Interviewer: What is the target, and where does the binder sit on it?

Designer: It is Luminal-binding protein 5, an Hsp70-family chaperone. The binder, an antibody Fv, lies across a mostly helical surface that mixes many acidic side chains with some hydrophobic ones. Nothing here is measured in a lab: every structure and every effect is a computed prediction.

Interviewer: The target sequence is: MVKEAEEFAEEDKKVKDRIDARNQLETYVYNMKNTINDKDKLADKIESEEKENIDAALKEALEWLDDNQSAEKEDFDEKLKELEAVCNPIISKVYQRSGGAPGGGGEDSGGDDDDDSHDEL

The starting heavy chain (HC) and light chain (LC) are: VH: EVQLVESGGGLVQPGGSLRLSCAASGFTFSSYSMTWVRQAPGKGLEWVSVIRTSGNTNYADSVKGRFTISRHNSKNTLFLQMNSLRAEDTAVYYCARTSRVMGMKVWGQGTTVTVSS VL: DIQMTQSPSSLSASVGDRVTITCRASQSVGRFLNWYQQKPGKAPKLLIFAASSLATGAPSRFSGSGSGTDFTLTISSLQPEDFATYYCQQSYGKYIWTFGQGTKLEIK

Predicted structure:
């Protein structure tokens, strides 16, 4: 009884952890898509090459998600790590260039940092 | 433990054929793109081919039309069918688990192909 | 194909030295640039991915930098086990990838 209950509880945790990992990856993908395409966020501040890098990574992740909905927790975690390695450095650079507006700015004083991202066409 | 083991290398005459195999274990094989990379004696690494989780494939120009990459997901096995072999195909052939961002994180130890008269 | 050119093709250095190896792409590869270490008779080992991310299990003395066309691998304090050949590799293309020619690092 106790041993069987412990095995059942561990199986439930594995299922929950897998679902949570998948949801974390999906949430990251859609939040990043929204951030780079919304004019009220970073759409007007991201450079074209930066956006191409993020778009390429997000497109591959979405195609992978469509093909791998039954993957394991470790597989979702690995895909998220891949996306973060591309997207996070770029987003940080865009925020630094734009005066550090994450979570409501506050103390940043004057406009964008030295932003030399000219027209990227 | 994540592991890749190649097999099927050997000596073959020019114009001949070989089929390489790569056995995977310790991860969800069907969820990863797989690639072949070769290294001629004393030379650098050369990417050969990739097969994606979708089944889509790409080849280096040097092998296109002669080599076919394939996978059997239920057997956790990657293959490289090599036809019309040439002396310049002589190399150690590695299989690797790969992605666009992380490149080739997991490698096998390689199998040797020698194409010689 | 995107060509990757490494420099230098070989170098000699002493334990404790700071070592820099460069890689140049024939066109922009964004941040899709990886570095590998290979010792004789062994399979390559991933060190750096996405230009600057340290691979799991790689020593922290390795660092990568760059984006676009110009990339650098740095070893901050060379150790005896770091004598090897190093390769850069672009993964930007539509799954048509290329390696640099390699940089052989030898004991001085």
């Amino acid at each position: 009884m106790v041993k069987e209950a412990e095995e059942f509880a561990e199986e439930d945790k594995k299922v929950k952890d897998r679902i949570d990992a998948r949801n974390q990856l999906e949430t990251y993908v859609y939040n990043m898509k929204n951030t780079i395409n919304d004019k009220d966020k970073l759409a007007d501040k991201i450079e074209s090459e930066e956006k191409e890098n993020i778009d390429a990574a997000l497109k591959e992740a979405l195609e992978w998600l469509d093909d791998n909905q039954s993957a394991e927790k470790e597989d979702f975690d690995e895909k998220l790590k891949e996306l973060e390695a591309v997207c996070n450095p770029i987003i940080s650079k865009v925020y630094q260039r734009s005066g550090g507006a994450p979570g409501g700015g506050g103390e940043d004083s004057g406009g964008d940092d030295d932003d030399d991202s000219h027209d990227e066409l | 433990e994540v592991q890749l083991v190649e097999s099927g290398g050997g000596l073959v005459q020019p114009g001949g054929s070989l089929r390489l195999s790569c056995a995977a274990s310790g991860f969800t094989f069907s969820s990863y793109s797989m690639t072949w990379v070769r290294q001629a004696p004393g030379k650098g690494l050369e990417w050969v081919s990739v097969i994606r989780t979708s089944g889509n494939t790409n080849y280096a120009d040097s092998v296109k039309g002669r080599f076919t990459i394939s996978r059997h997901n239920s057997k956790n096995t990657l293959f490289l069918q090599m036809n019309s072999l040439r002396a310049e195909d002589t190399a150690v052939y590695y299989c690797a688990r790969t992605s666009r961002v992380m490149g080739m994180k997991v490698w096998g130890q390689g199998t040797t192909v020698t194409v010689s008269s | 194909d995107i060509q990757m050119t490494q420099s230098p093709s070989s170098l000699s250095a002493s334990v404790g030295d700071r070592v820099t190896i460069t890689c140049r792409a024939s066109q922009s590869v964004g941040r899709f640039l990886n570095w590998y270490q290979q010792k004789p008779g062994k399979a390559p080992k991933l060190l750096i991915f996405a230009a600057s991310s340290l691979a799991t299990g790689a020593p922290s003395r390795f660092s990568g930098s760059g984006s676009g066309t110009d990339f650098t691998l740095t070893i901050s304090s060379l150790q005896p086990e770091d004598f090897a050949t190093y390769y850069c590799q672009q993964s930007y293309g539509k799954y048509i990838w290329t390696f640099g020619q390699g940089t052989k690092l030898e004991i001085k």

Numbering runs sequentially along each chain, not by an antibody scheme. Round one pairs HC arginine 100 to tryptophan with LC phenylalanine 32 to methionine. Is that harmful or helpful?

Designer: Very harmful, the prediction says. HC Arg100 rests against target Glu60, and LC Phe32 against target Asn53 and Val86. The variant cannot be placed reliably. Losing a positive charge beside an acid could hurt, as could losing a packed ring, but the two effects can't be separated.

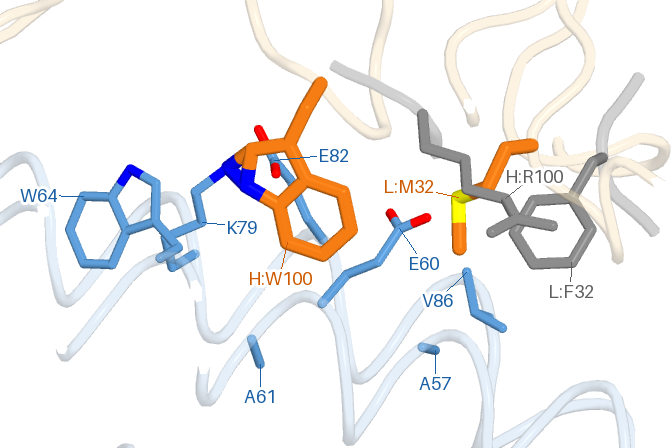
HC arginine 100 to tryptophan and LC phenylalanine 32 to methionine near target Glu60 and Val86, with old side chains gray, new ones orange and target residues blue. Dashes in these pictures mark polar contacts in a single prediction; the text follows the consensus of the predictions, so the two can differ.

Interviewer: What affinity change is expected from HC serine 54 to tyrosine?

Designer: A decrease. HC Ser54 only grazes target Asp67, and the tyrosine version has no dependable bound structure. Perhaps a large ring doesn't fit at this edge.

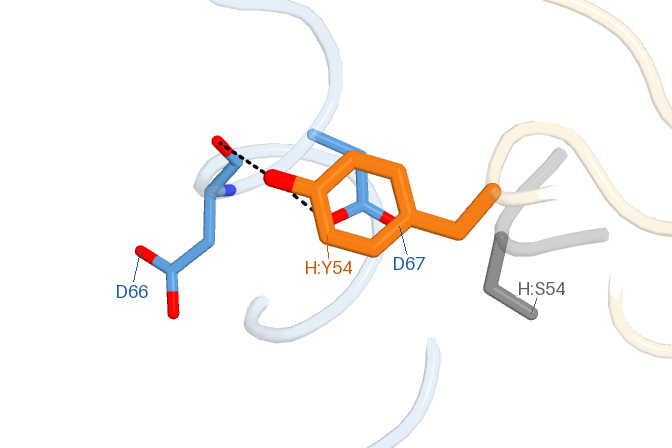
HC serine 54 to tyrosine beside target Asp66 and Asp67.

Interviewer: What does HC threonine 53 to glutamine do to affinity?

Designer: It lowers the predicted affinity. HC Thr53 brushes target Trp64, Asp67 and Asn68. Where glutamine would sit is uncertain, though its extra length may crowd those neighbours.

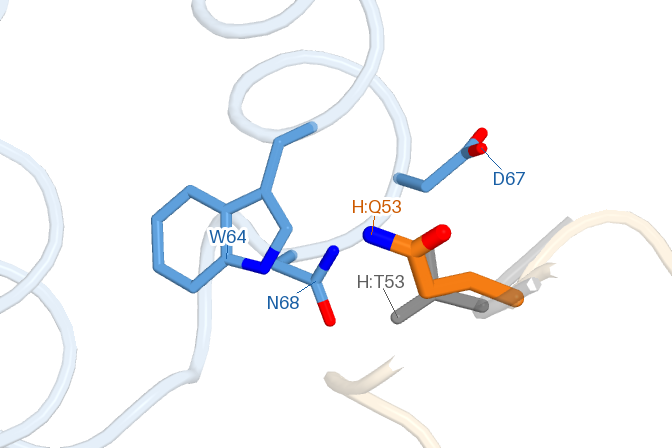
HC threonine 53 to glutamine among target Trp64, Asp67 and Asn68.

Interviewer: Is HC arginine 52 to tyrosine, with LC serine 52 to aspartate, harmful or helpful?

Designer: Very harmful, as modelled. HC Arg52 forms a salt bridge with target Glu63, while LC Ser52 has no lasting contact. No clear binding arrangement emerges for the variant. Tyrosine cannot keep that bridge, which is a plausible cause, but adding an acid against an acidic target may also contribute.

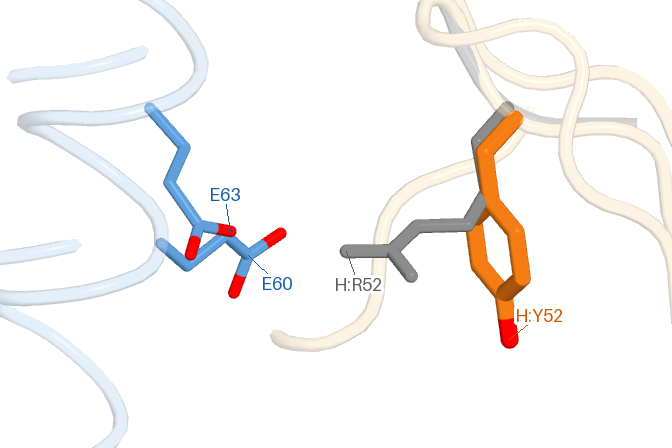
HC arginine 52 to tyrosine near target Glu60 and Glu63.

Interviewer: What change do you expect from LC tyrosine 92 to isoleucine?

Designer: A decrease in computed affinity. The tyrosine skims target Glu52 and Asn53, whereas isoleucine makes no consistent contact. The ring's reach may be useful even for so light a touch.

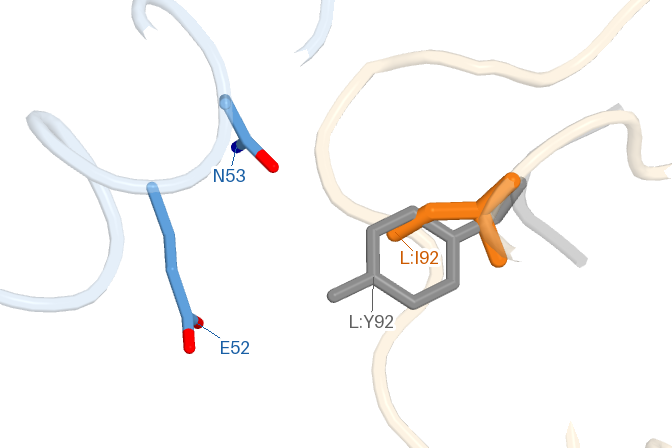
LC tyrosine 92 to isoleucine near target Glu52 and Asn53.

Interviewer: What does LC serine 53 to alanine do to binding?

Designer: It raises the predicted affinity, so this variant replaces the starting design as the current lead. Both residues just reach target Ala85, so the contacts don't explain the gain. Dropping a hydroxyl may suit that nonpolar neighbour.

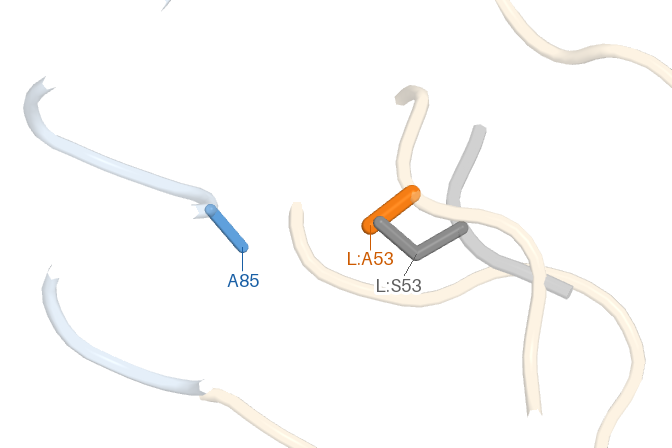
LC serine 53 to alanine beside target Ala85.

Interviewer: Does HC serine 31 to alanine help or harm?

Designer: Neither, going by the prediction, and it isn't carried forward. The backbone hydrogen bond to target Trp64 survives. The bond to target Asn68 goes, as does one between LC Thr56 and target Lys81. The serine hydroxyl therefore looks dispensable.

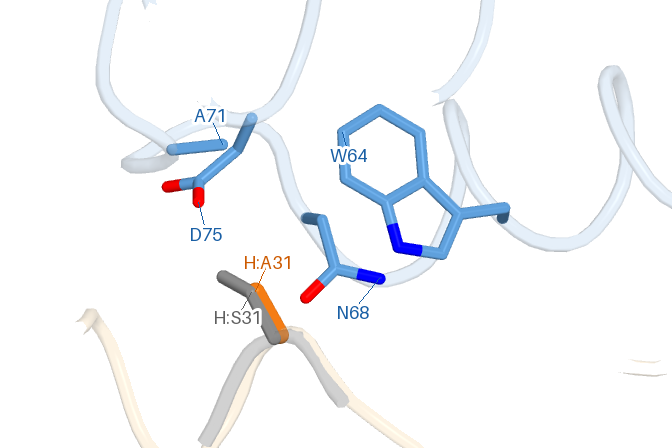
HC serine 31 to alanine near target Trp64, Asn68, Ala71 and Asp75.

Interviewer: What is the expected affinity change for HC serine 54 to asparagine?

Designer: An increase, and the mutation joins LC Ala53 in the current lead. Asparagine grazes target Asp67 just as serine does, so no new contact accounts for it. Given the tyrosine result, a modest polar group seems to suit this spot better than a ring.

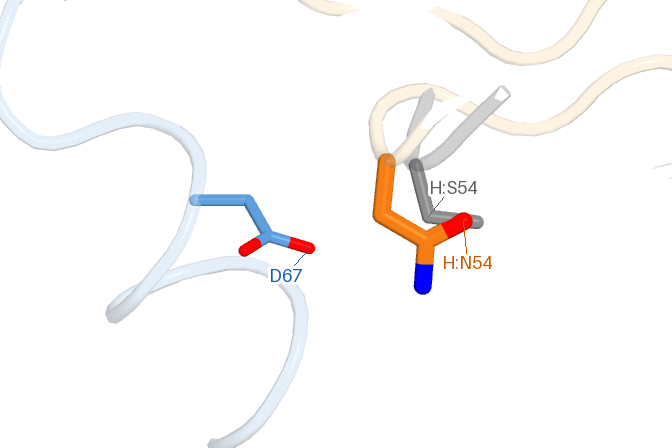
HC serine 54 to asparagine beside target Asp67.

Interviewer: How does HC serine 31 to leucine affect affinity?

Designer: It lowers the modelled affinity sharply. Serine hydrogen-bonds to target Asn68 and, through its backbone, to target Trp64, while the leucine variant has no trustworthy placement. Since alanine is tolerated, bulk is a likelier problem than the missing hydroxyl.

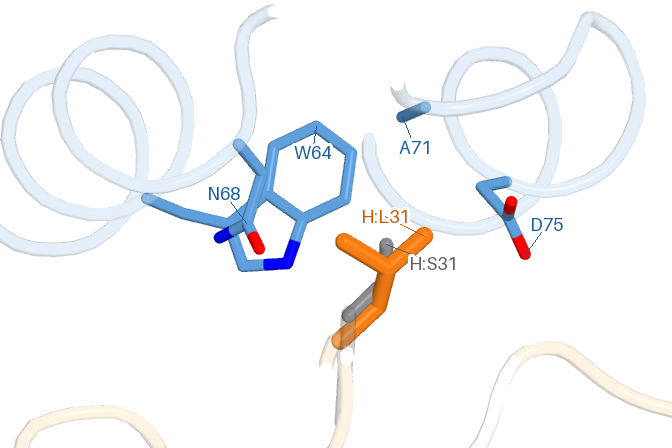
HC serine 31 to leucine near target Trp64, Asn68, Ala71 and Asp75.

Interviewer: The next round combines HC valine 101 to lysine with LC valine 29 to leucine. Harmful or helpful?

Designer: Predicted to be very harmful. HC Val101 nestles against target Glu82 and Val86, and LC Val29 lightly meets target Asn53. The new contacts are unresolved. A long, charged lysine may fit poorly where a compact hydrophobic group packs, although the leucine could share the blame.

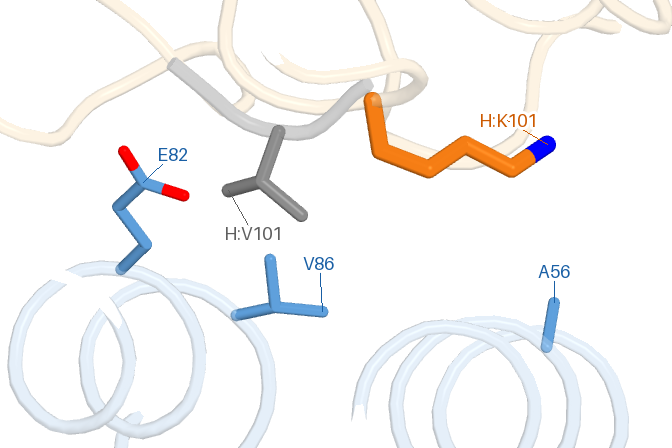
HC valine 101 to lysine near target Ala56, Glu82 and Val86.

Interviewer: What is expected from HC serine 99 to aspartate plus HC valine 101 to leucine?

Designer: A large decrease in computed affinity. HC Ser99 hydrogen-bonds to target Glu82, which HC Val101 also leans on. With no reliable structure for the variant, I can only infer that aspartate repels the glutamate, that leucine overfills the valine's space, or both.

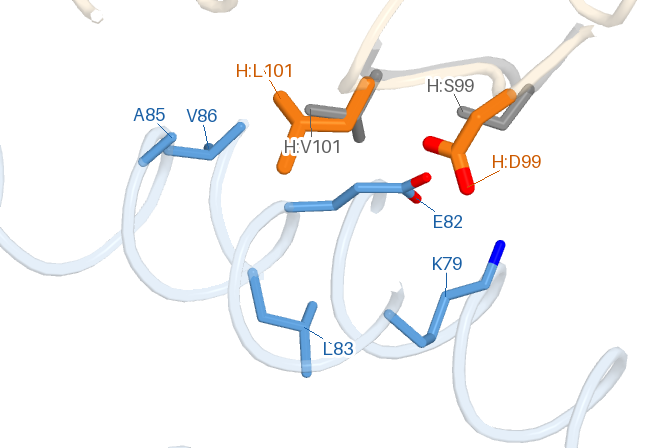
HC serine 99 to aspartate and valine 101 to leucine, overlaid on the earlier design's pose near target Lys79, Glu82 and Val86.

Interviewer: What do HC serine 99 to asparagine and LC tyrosine 95 to leucine do together?

Designer: They greatly lower the predicted affinity. In the current lead, HC Ser99 bonds to target Glu82, and LC Tyr95 both lies against and hydrogen-bonds to target Glu60. How the variant would dock is unclear. Leucine has no hydroxyl and asparagine may be too long, so either contact could suffer.

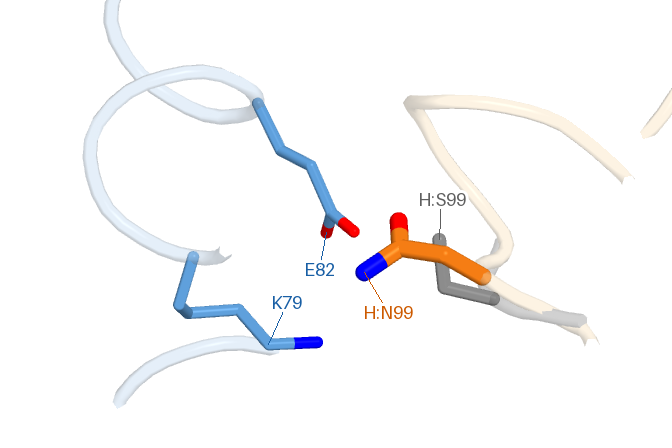
HC serine 99 to asparagine, overlaid on the earlier design's pose near target Lys79 and Glu82.

Interviewer: Is HC valine 101 to lysine harmful or helpful alongside LC alanine 53 to phenylalanine?

Designer: Very harmful, by the prediction. It replaces the valine that sits against target Glu82 and Val86 and puts a ring where alanine just reaches target Ala85. No convincing complex results. Both variants with HC Lys101 fare badly, which casts suspicion on it, but neither isolates it.

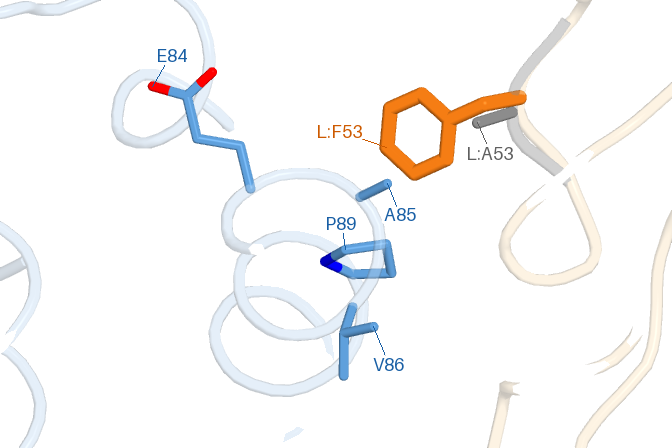
LC alanine 53 to phenylalanine, overlaid on the earlier design's pose near target Ala85 and Pro89.

Interviewer: What affinity change is expected from HC serine 31 to alanine with HC tyrosine 32 to asparagine?

Designer: An increase, and both mutations enter the current lead. HC Ala31 keeps the backbone bond to target Trp64 but loses the bond to target Asn68. HC Tyr32 presses on and hydrogen-bonds to target Asp75, whereas asparagine only brushes target Asp75 and Glu78.

Elsewhere, HC Thr53 gains a hydrogen bond to target Asn68 and HC Arg100 a salt bridge to target Glu60, although HC Lys105 comes near the similarly charged target Lys79. Smaller side chains may let the loops settle differently. The alanine alone is neutral in an earlier lead, which points to the asparagine or to the combination.

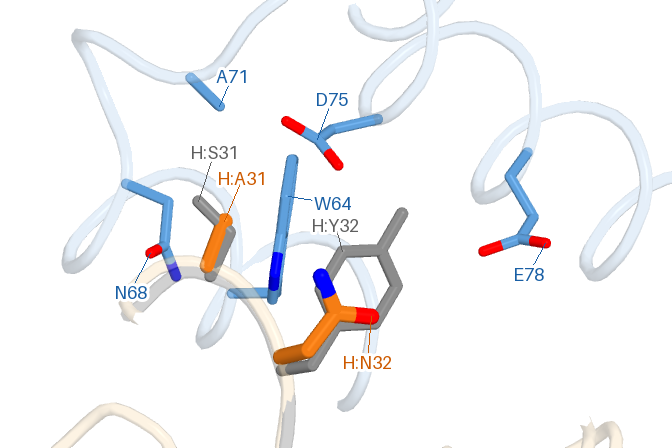
HC serine 31 to alanine and tyrosine 32 to asparagine near target Trp64, Asn68, Asp75 and Glu78.

Interviewer: What does HC asparagine 32 to aspartate, with LC serine 28 to arginine, do to affinity?

Designer: Nothing meaningful; predicted affinity holds steady and the current lead stays. LC Arg28 trades serine's hydrogen bond to target Glu49 for a salt bridge and packing, and HC Ala31 settles against target Asp75. However, HC Asp32 puts a negative charge near target Glu78. HC Lys105 loses its bridge to target Glu82 while moving clear of target Lys79, and LC Phe32 loses its packing with target Val86. The gains and losses may cancel.

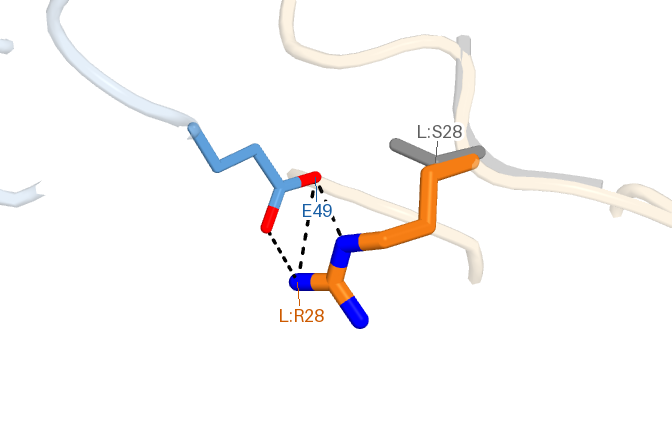
LC serine 28 to arginine beside target Glu49.

Interviewer: Is HC arginine 97 to phenylalanine, with LC tyrosine 95 to leucine, harmful or helpful?

Designer: Very harmful, as computed. The arginine's salt bridge to target Glu78 and the tyrosine's hydrogen bond and packing with target Glu60 disappear, and neither replacement holds a contact. HC Arg52 also loses its bridge to target Glu63, and LC Phe32 its packing with target Val86. HC Lys105 leaves target Lys79, but that is apparently little compensation. The disruption seems to spread, though each mutation's share is unknown.

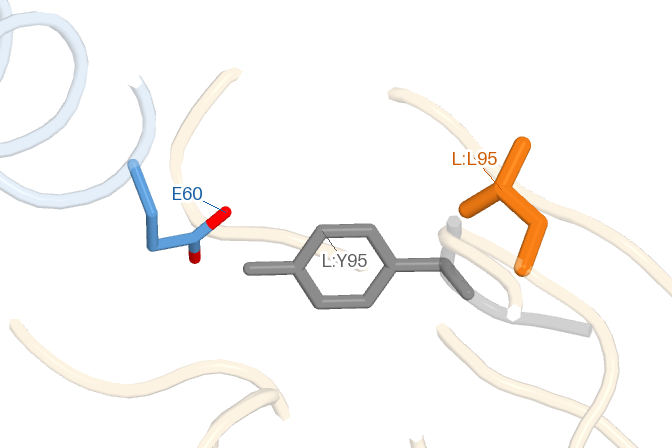
LC tyrosine 95 to leucine beside target Glu60.

Interviewer: Which design comes out best overall?

Designer: The one carrying LC serine 53 to alanine, HC serine 54 to asparagine, HC serine 31 to alanine and HC tyrosine 32 to asparagine. It is predicted to bind far better than the start, with a confidently modelled interface. Its sequence is: VH: EVQLVESGGGLVQPGGSLRLSCAASGFTFSANSMTWVRQAPGKGLEWVSVIRTNGNTNYADSVKGRFTISRHNSKNTLFLQMNSLRAEDTAVYYCARTSRVMGMKVWGQGTTVTVSS VL: DIQMTQSPSSLSASVGDRVTITCRASQSVGRFLNWYQQKPGKAPKLLIFAASALATGAPSRFSGSGSGTDFTLTISSLQPEDFATYYCQQSYGKYIWTFGQGTKLEIK

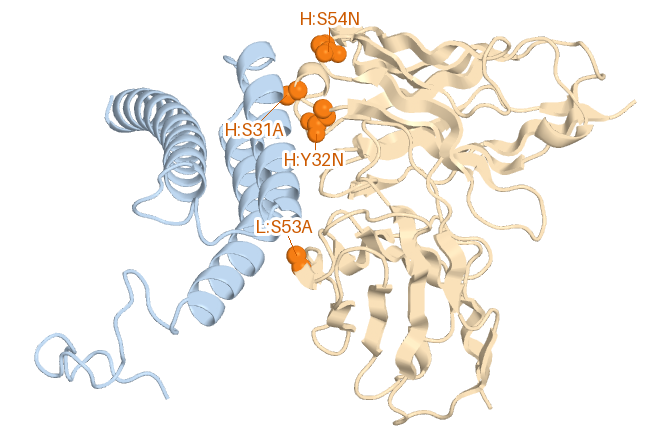
The whole final complex, with the target pale blue, the binder pale orange and the side chains that differ from the start as orange spheres.

Interviewer: So what does this target want from a binder?

Designer: The predictions favor positive charges and hydrogen-bond donors facing its acids. HC Arg52 pairs with target Glu63, HC Arg97 with target Glu78, HC Arg100 with target Glu60, and HC Lys105 with target Glu78 and Glu82. The hydroxyl-bearing HC Thr28, HC Ser99, LC Ser28 and LC Tyr95 bond to target Asp75, Glu82, Glu49 and Glu60, respectively. Compact HC Val101 and aromatic LC Phe32 cover target Val86, while LC Phe49 and Ala50 cover target Ala85. Support for these positions comes from modelled contacts and paired mutations, so their individual weights are uncertain.

Around that core, the predictions favor modest side chains: alanine at LC 53, threonine at HC 53, asparagine at HC 54, and alanine with asparagine at HC 31 and 32. They argue against bulk at HC 31, 53 and 54 and against trading LC Tyr92 for isoleucine. More tentatively, they discourage replacing the salt-bridging arginines, HC Ser99, HC Val101, LC Phe32 or LC Tyr95.